Target, an Hpt domain-containing protein: MSDIRAIYERIGADFDDVASRLGSPALVERFAGKFVQDESFSQLEDALAAHDAKAAIRAAHTLKGVALNLGLSNLAAPAVELTEALRPCVLEGVDVEPLMATLRKAYNETVEALG

Starting minibinder: MKSKAEYARRLRELLKNEDFKAFFELLEEVIENDPEFNEYFPDFEKYKKKSPELAYLKILAILTP

This is the structural model for those sequences.
Amino acid sequence: MSDIRAIYERIGADFDDVASRLGSPALVERFAGKFVQDESFSQLEDALAAHDAKAAIRAAHTLKGVALNLGLSNLAAPAVELTEALRPCVLEGVDVEPLMATLRKAYNETVEALG
Amino acid sequence: MKSKAEYARRLRELLKNEDFKAFFELLEEVIENDPEFNEYFPDFEKYKKKSPELAYLKILAILTP
Repeated sequence: MSDIRAIYERIGADFDDVASRLGSPALVERFAGKFVQDESFSQLEDALAAHDAKAAIRAAHTLKGVALNLGLSNLAAPAVELTEALRPCVLEGVDVEPLMATLRKAYNETVEALG
Repeated sequence: MKSKAEYARRLRELLKNEDFKAFFELLEEVIENDPEFNEYFPDFEKYKKKSPELAYLKILAILTP
């Protein structure tokens, strides 16, 4: 299953680290292979468009958690930043657009690599 | 009452063994016993049909600080 390791190397993620935490390379492939079906990013976009701060933080937190548990550091870093900016659960005064632009780029790259 | 970490460990083992029936039964127990999961996981039935892997990842994500 060298393809999943090559994918992780291409996106700059540490495959050996995540294989250790999840328990095996096979589990990494199994979980990462389902990532493209995760709806957290679209749920985040919908929540922000609806100005629903609680839904936005929940979706961002879920996306962050998925990225961290899959070792997708390229995606996890911007997801962590957005989640921390949203933590007060108040959208007023939060400069979401640059954080979302960075996150969207990383998300799209990750989906293309894993898809 | 099992800890959240113990639930995550048991779910992972059931998934690894492809015991999907036991996996979703235990996951239902987790969701029923923790209101926080109801807030983050209202679409559980959808994930039950889609993928036990996605359901597990979502649980782990909710448990991540």

All structures and outcomes below were computed, and none was measured.

## Round 1

Carrying E18L+K50R+E53D+Y56F, the binder was predicted to bind better than the starting design, and it became the parent sequence. In binder helix 5, the shorter D53 kept the salt bridge to target R30, and F56 still lay against target F31. Binder L18 grazed target L27, while binder R50 made no lasting contact. Elsewhere, binder R12 gained a hydrogen bond to target N69. No single edit could be credited.

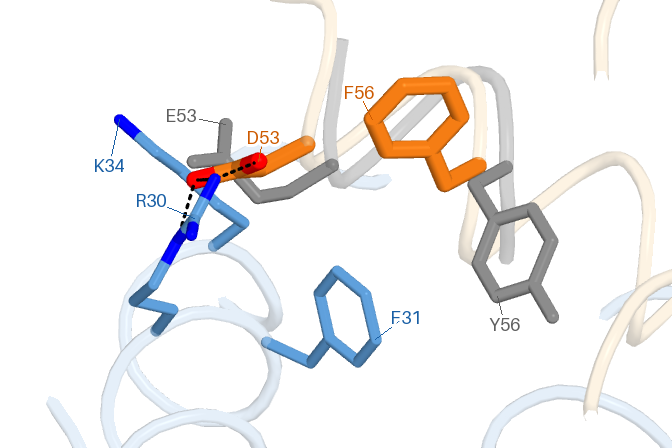
E53D+Y56F, with old side chains in gray, new ones in orange and target R30, F31 and K34 in blue. Dashes in these pictures mark polar contacts in a single prediction; only those that persist from model to model count as bonds in the text.

## Round 2

The binder with L15F+F56L+A61G was predicted to outbind the parent sequence and replaced it. In binder helix 1, F15 reached target L22 and L27 as well as F31, plausibly burying more nonpolar surface. Binder L56 stayed against target F31. Binder G61 gave up close contact with target T62, G65 and V66, but the neighboring L60 backbone gained a hydrogen bond to target N69.

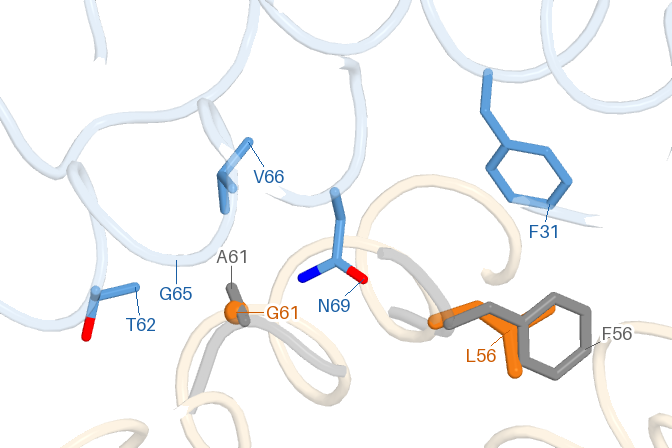
A61G+F56L with target F31, T62, G65, V66 and N69.

## Round 3

Next came R9K+L18E+D53E+I59A, which greatly impaired predicted binding. No reliable complex emerged. Binder positions 9 and 59 had lacked stable target contacts, whereas loop residue L18 had rested on target L27, a nonpolar partner probably ill-suited to glutamate.

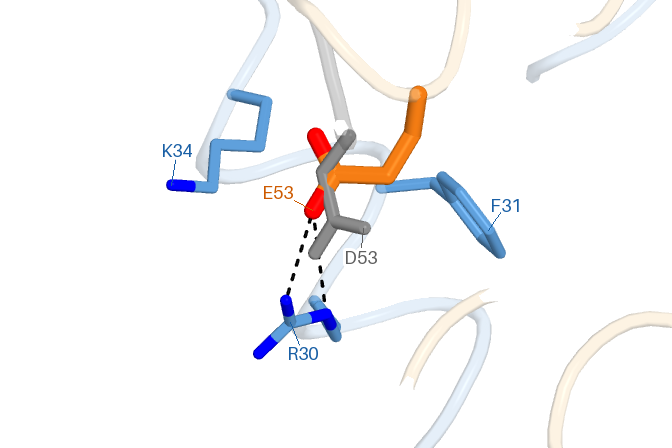
D53E with target R30, F31 and K34.

## Round 4

D53G+L57S+K58H gave a far poorer predicted binder than the parent sequence, with no dependable binding mode. Glycine removed the carboxylate that had paired with target R30, and serine replaced a leucine seated against target K34, V66 and L70. Both losses may have unmoored binder helix 5.

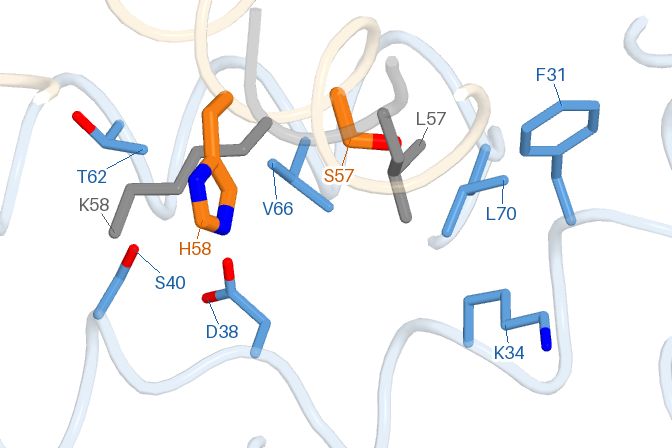
L57S+K58H, overlaid on the parent pose, with target F31, K34, D38, V66 and L70.

## Round 5

The A8S+D53E+K58R+L60I variant was predicted to lose much of the parent's affinity. Binder E53 kept the old contacts, and binder R58 added a salt bridge to target D38 and hydrogen bonds to target S40 and Q43. However, binder I60 lost the backbone hydrogen bond to target N69, and binder F15 left target L27. These mixed changes did not readily explain the drop.

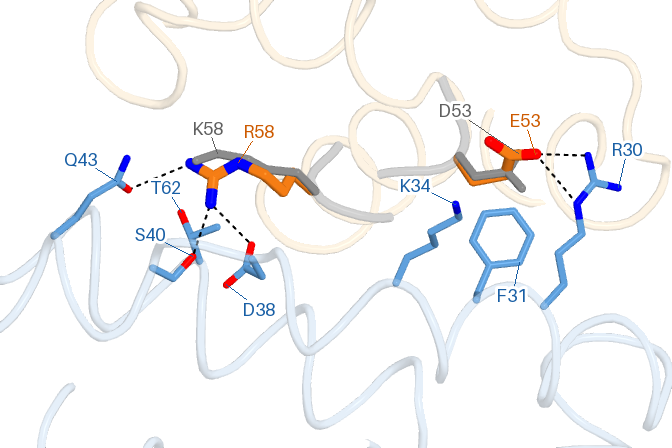
K58R+D53E with target R30, D38, S40 and Q43.

## Round 6

Carrying D53T+L54I+L57V+L60E, the binder was predicted to bind far worse than the parent sequence. It could not be placed reliably. The edits removed the charge facing target R30 and put β-branched residues, which tend to destabilize helices, along binder helix 5.

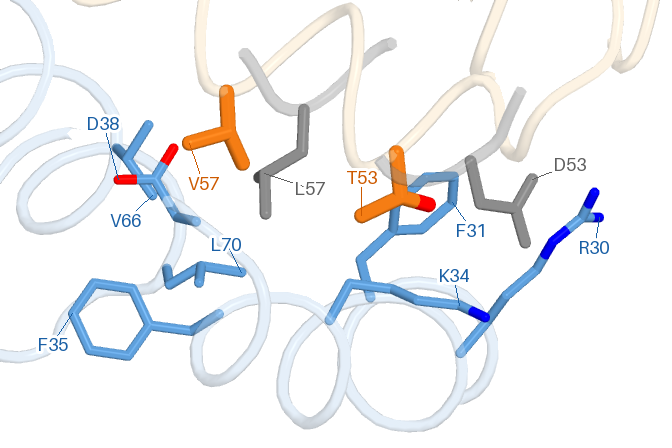
L57V+D53T, overlaid on the parent pose, with target R30, F31, V66 and L70.

## Round 7

The binder with F15D+K16V+S51E+D53A fell far below the parent sequence in predicted binding, and its placement was uncertain. Binder D15 put a charge where phenylalanine had covered target L22, L27 and F31, and binder A53 could not pair with target R30. Either could have been costly.

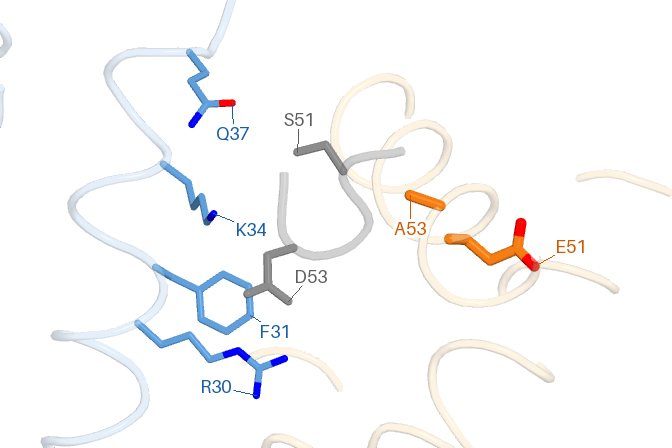
D53A+S51E, overlaid on the parent pose, with target R30, F31, K34 and Q37.

## Round 8

This round tested F15Y+F20E+Y40E+L56S, which sharply weakened modelled binding. Binder E20 traded contact with target F31 for a salt bridge to target R30, and binder S56 also left that ring. Binder E40 only brushed target R58, where tyrosine had lain against both R58 and H61. New salt bridges apparently could not replace the lost packing.

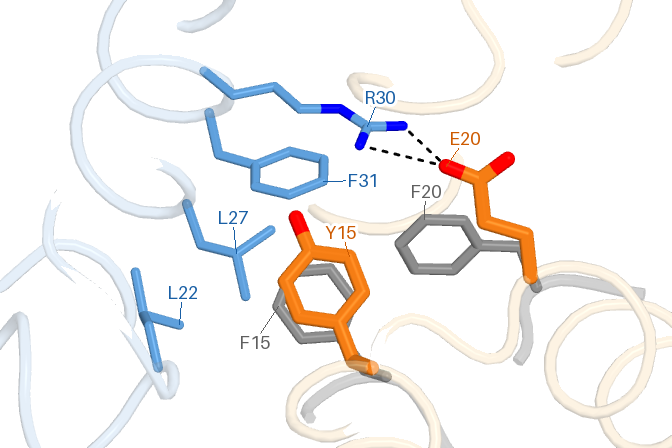
F15Y+F20E with target L22, L27, R30 and F31.

## Round 9

R9K+F15V+F20Y+V30L gave a better predicted binder, which became the parent sequence. In binder helix 2, Y20 exchanged packing against target F31 for a hydrogen bond to target R30, which binder L18 now also touched. The smaller binder V15 retained only target F31, suggesting that phenylalanine's wider reach was dispensable here. Binder K9 and L30 had no persistent target contacts.

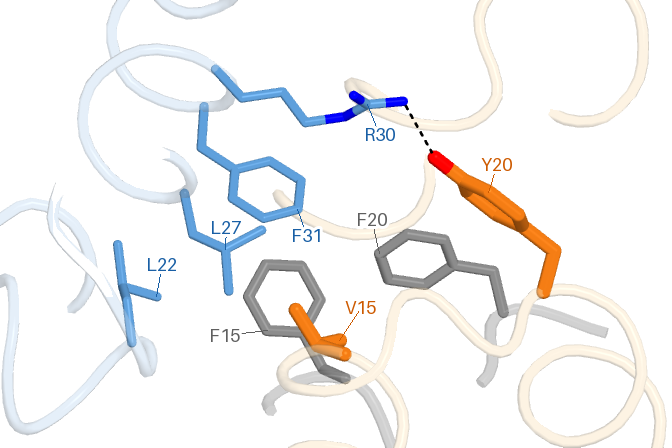
F15V+F20Y with target L22, L27, R30 and F31.

## Round 10

The V15F+D53E+L56F variant showed a large loss of predicted affinity. Both new rings met target F31, while binder E53 kept its salt bridge to target R30 but left target F31 and K34. Binder L18 also lost its packing. The larger side chains may together have crowded this patch.

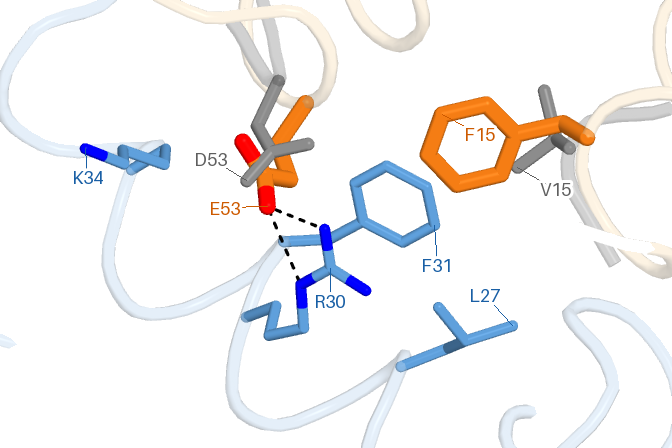
D53E+V15F with target L27, R30, F31 and K34.

## Round 11

Carrying L18E+E28D+L56F, the binder was expected to bind far worse than the parent sequence. Binder E18 merely grazed target R30, giving up leucine's packing there and on target L27. Binder F56 still met target F31, and binder D28 made no stable contact. Binder R12 lost its bond to target N69, suggesting a shift of helix 1.

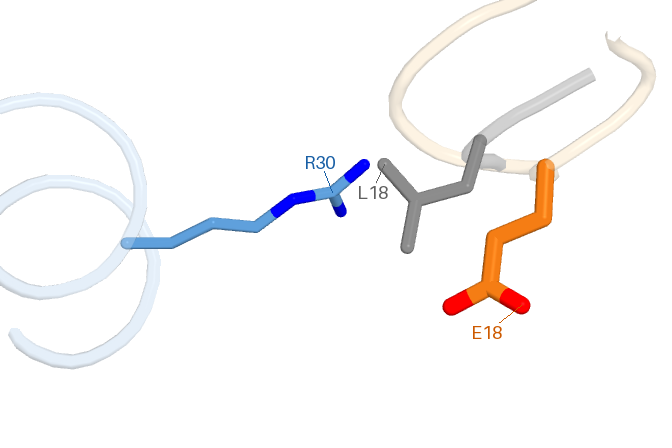
L18E with target R30, the parent binder overlaid on the new pose.

## Round 12

The binder with R12K+L56F+L57I was predicted to underperform the parent sequence by a wide margin. Binder K12, shorter than arginine, lost the hydrogen bond to target N69. Binder I57 exchanged target V66 for K34, and binder K58 lost its links to target D38 and S40. Even conservative edits seemed to disturb the fit.

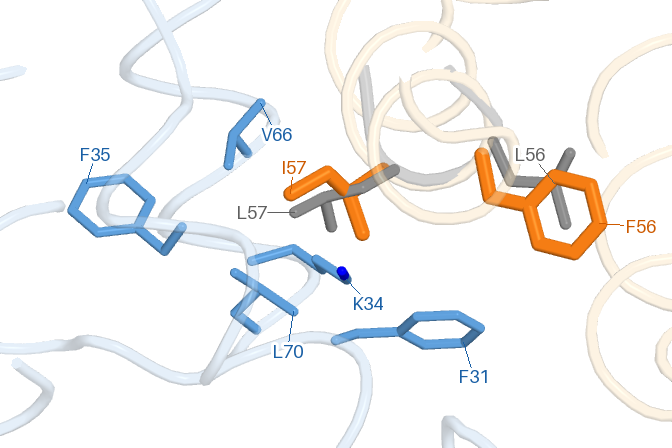
L57I+L56F with target F31, K34, F35, V66 and L70.

## Round 13

Y20N+L60I+T64K followed and severely reduced predicted binding, leaving no credible complex. Binder Y20 had hydrogen-bonded to target R30, and binder T64, in the terminal loop, had nestled against target G65 and L68 while bonding to N69. Asparagine may have been too short, and lysine too long, for those roles.

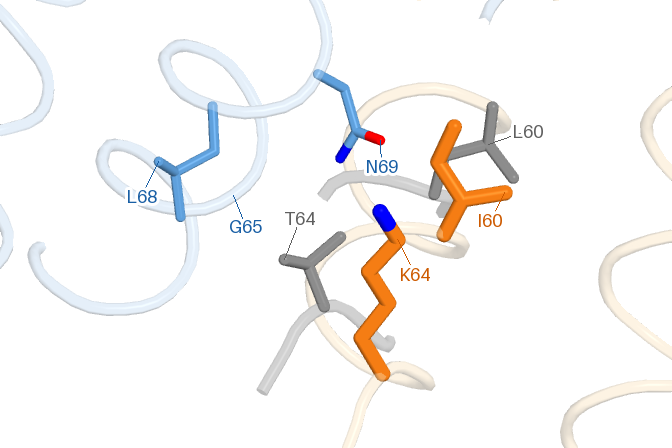
T64K+L60I with target G65, L68 and N69.

## Round 14

Y40E+L54E+L57Y gave a much poorer predicted binder than the parent sequence. Binder Y57 reached target F35 and hydrogen-bonded to target D38, but left target L70. The glutamates surrendered packing against target Q37, D38, R58 and H61, and binder V15 left target F31. These losses probably outweighed the new contacts.

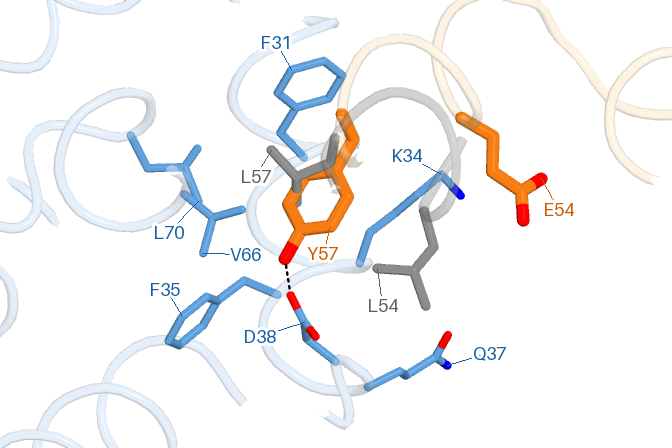
L57Y+L54E with target F35, Q37, D38 and L70.

## Round 15

The K16R+E25A+D53E variant had far lower computed affinity than the parent sequence. Binder R16 swapped packing on target L22 for hydrogen bonds to the backbone of target S20 and R21. Binder E53 retained aspartate's contacts, although binder L18 left target R30. The contacts did not clearly account for so large a decline.

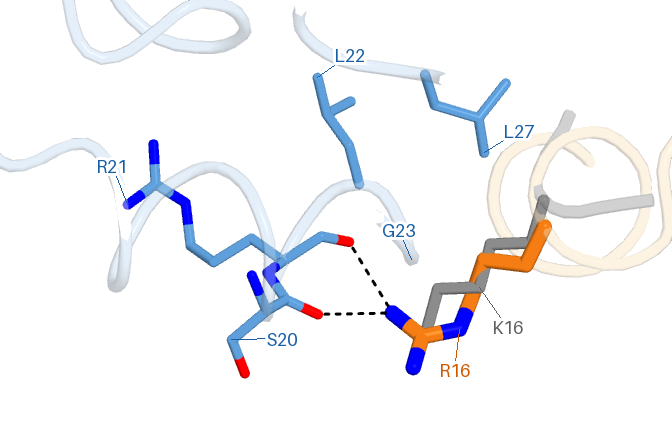
K16R with target S20, R21, L22, G23 and L27.

## Round 16

Carrying K16S+L18Q+E39W+Y40L, the binder was predicted to bind much worse than the parent sequence. In binder helix 3, W39 forfeited the salt bridge to target R58, and L40 scarcely reached that arginine, probably loosening this edge of the interface. Binder S16 replaced packing with a hydrogen bond to the target L22 backbone, while binder Q18 kept target L27 but lost R30.

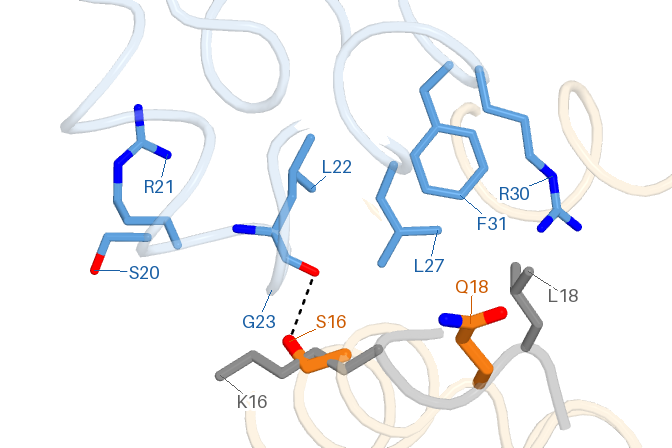
K16S+L18Q with target L22, G23, L27 and R30.

## Round 17

The binder with S51Y+L54D+G61V+T64N trailed far behind the parent sequence in predicted binding and had no well-defined placement. Binder D54 introduced a like charge where leucine had touched target D38. Binder V61 added bulk facing target T62, G65 and V66, where there may have been room only for glycine or alanine.

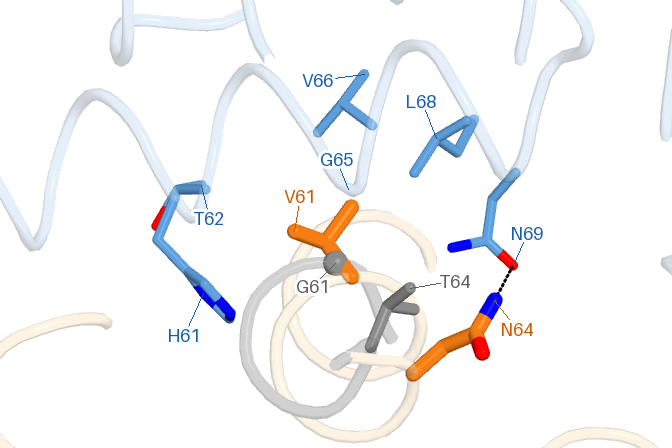
G61V+T64N with target H61, T62, G65, V66, L68 and N69.

## What the predictions favored

The best design combined the edits of rounds 1, 2 and 9. Its interface was modelled with confidence, and it was predicted to bind far better than the starting design.

Its sequence was: MKSKAEYAKRLRELVKNLDYKAFFELLEELIENDPEFNEYFPDFEKYKKRSPDLALLKILGILTP

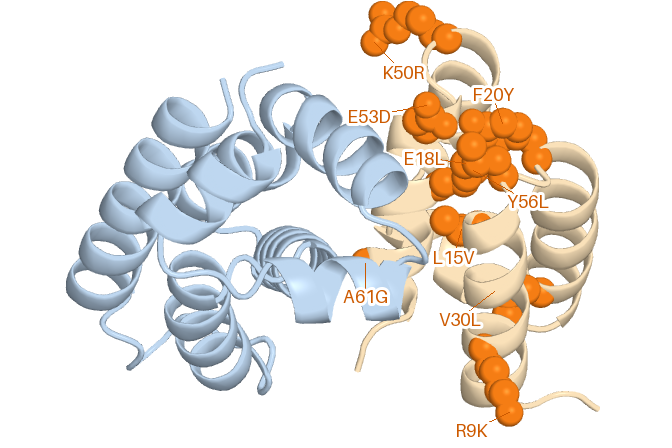
The final complex, with the target in pale blue, the binder in pale orange and side chains differing from the start as orange spheres.

Edits always came in groups, so preferences at single positions were inferred. The predictions favored aliphatic side chains on the target's nonpolar surface: binder V15, L56 and L57 around target F31, with L57 extending to target V66 and L70, and binder L18 on target L27. Binder L54 covered target K34, Q37 and D38.

Polar contacts surrounded this core. Target R30 was best served by a short acid, binder D53, and a hydrogen bond from binder Y20. Target N69 bonded to binder R12, T64 and the L60 backbone, with the small binder G61 nearby. Target R58 took an acid and an aromatic ring, binder E39 and Y40, while target D38 paired with binder K58.

The predictions disfavored combinations that replaced binder D53, even with glutamate, restored phenylalanine at binder position 56, altered binder L57, or put polar side chains in place of the binder's interface leucines. Extra salt bridges and hydrogen bonds did not rescue such variants.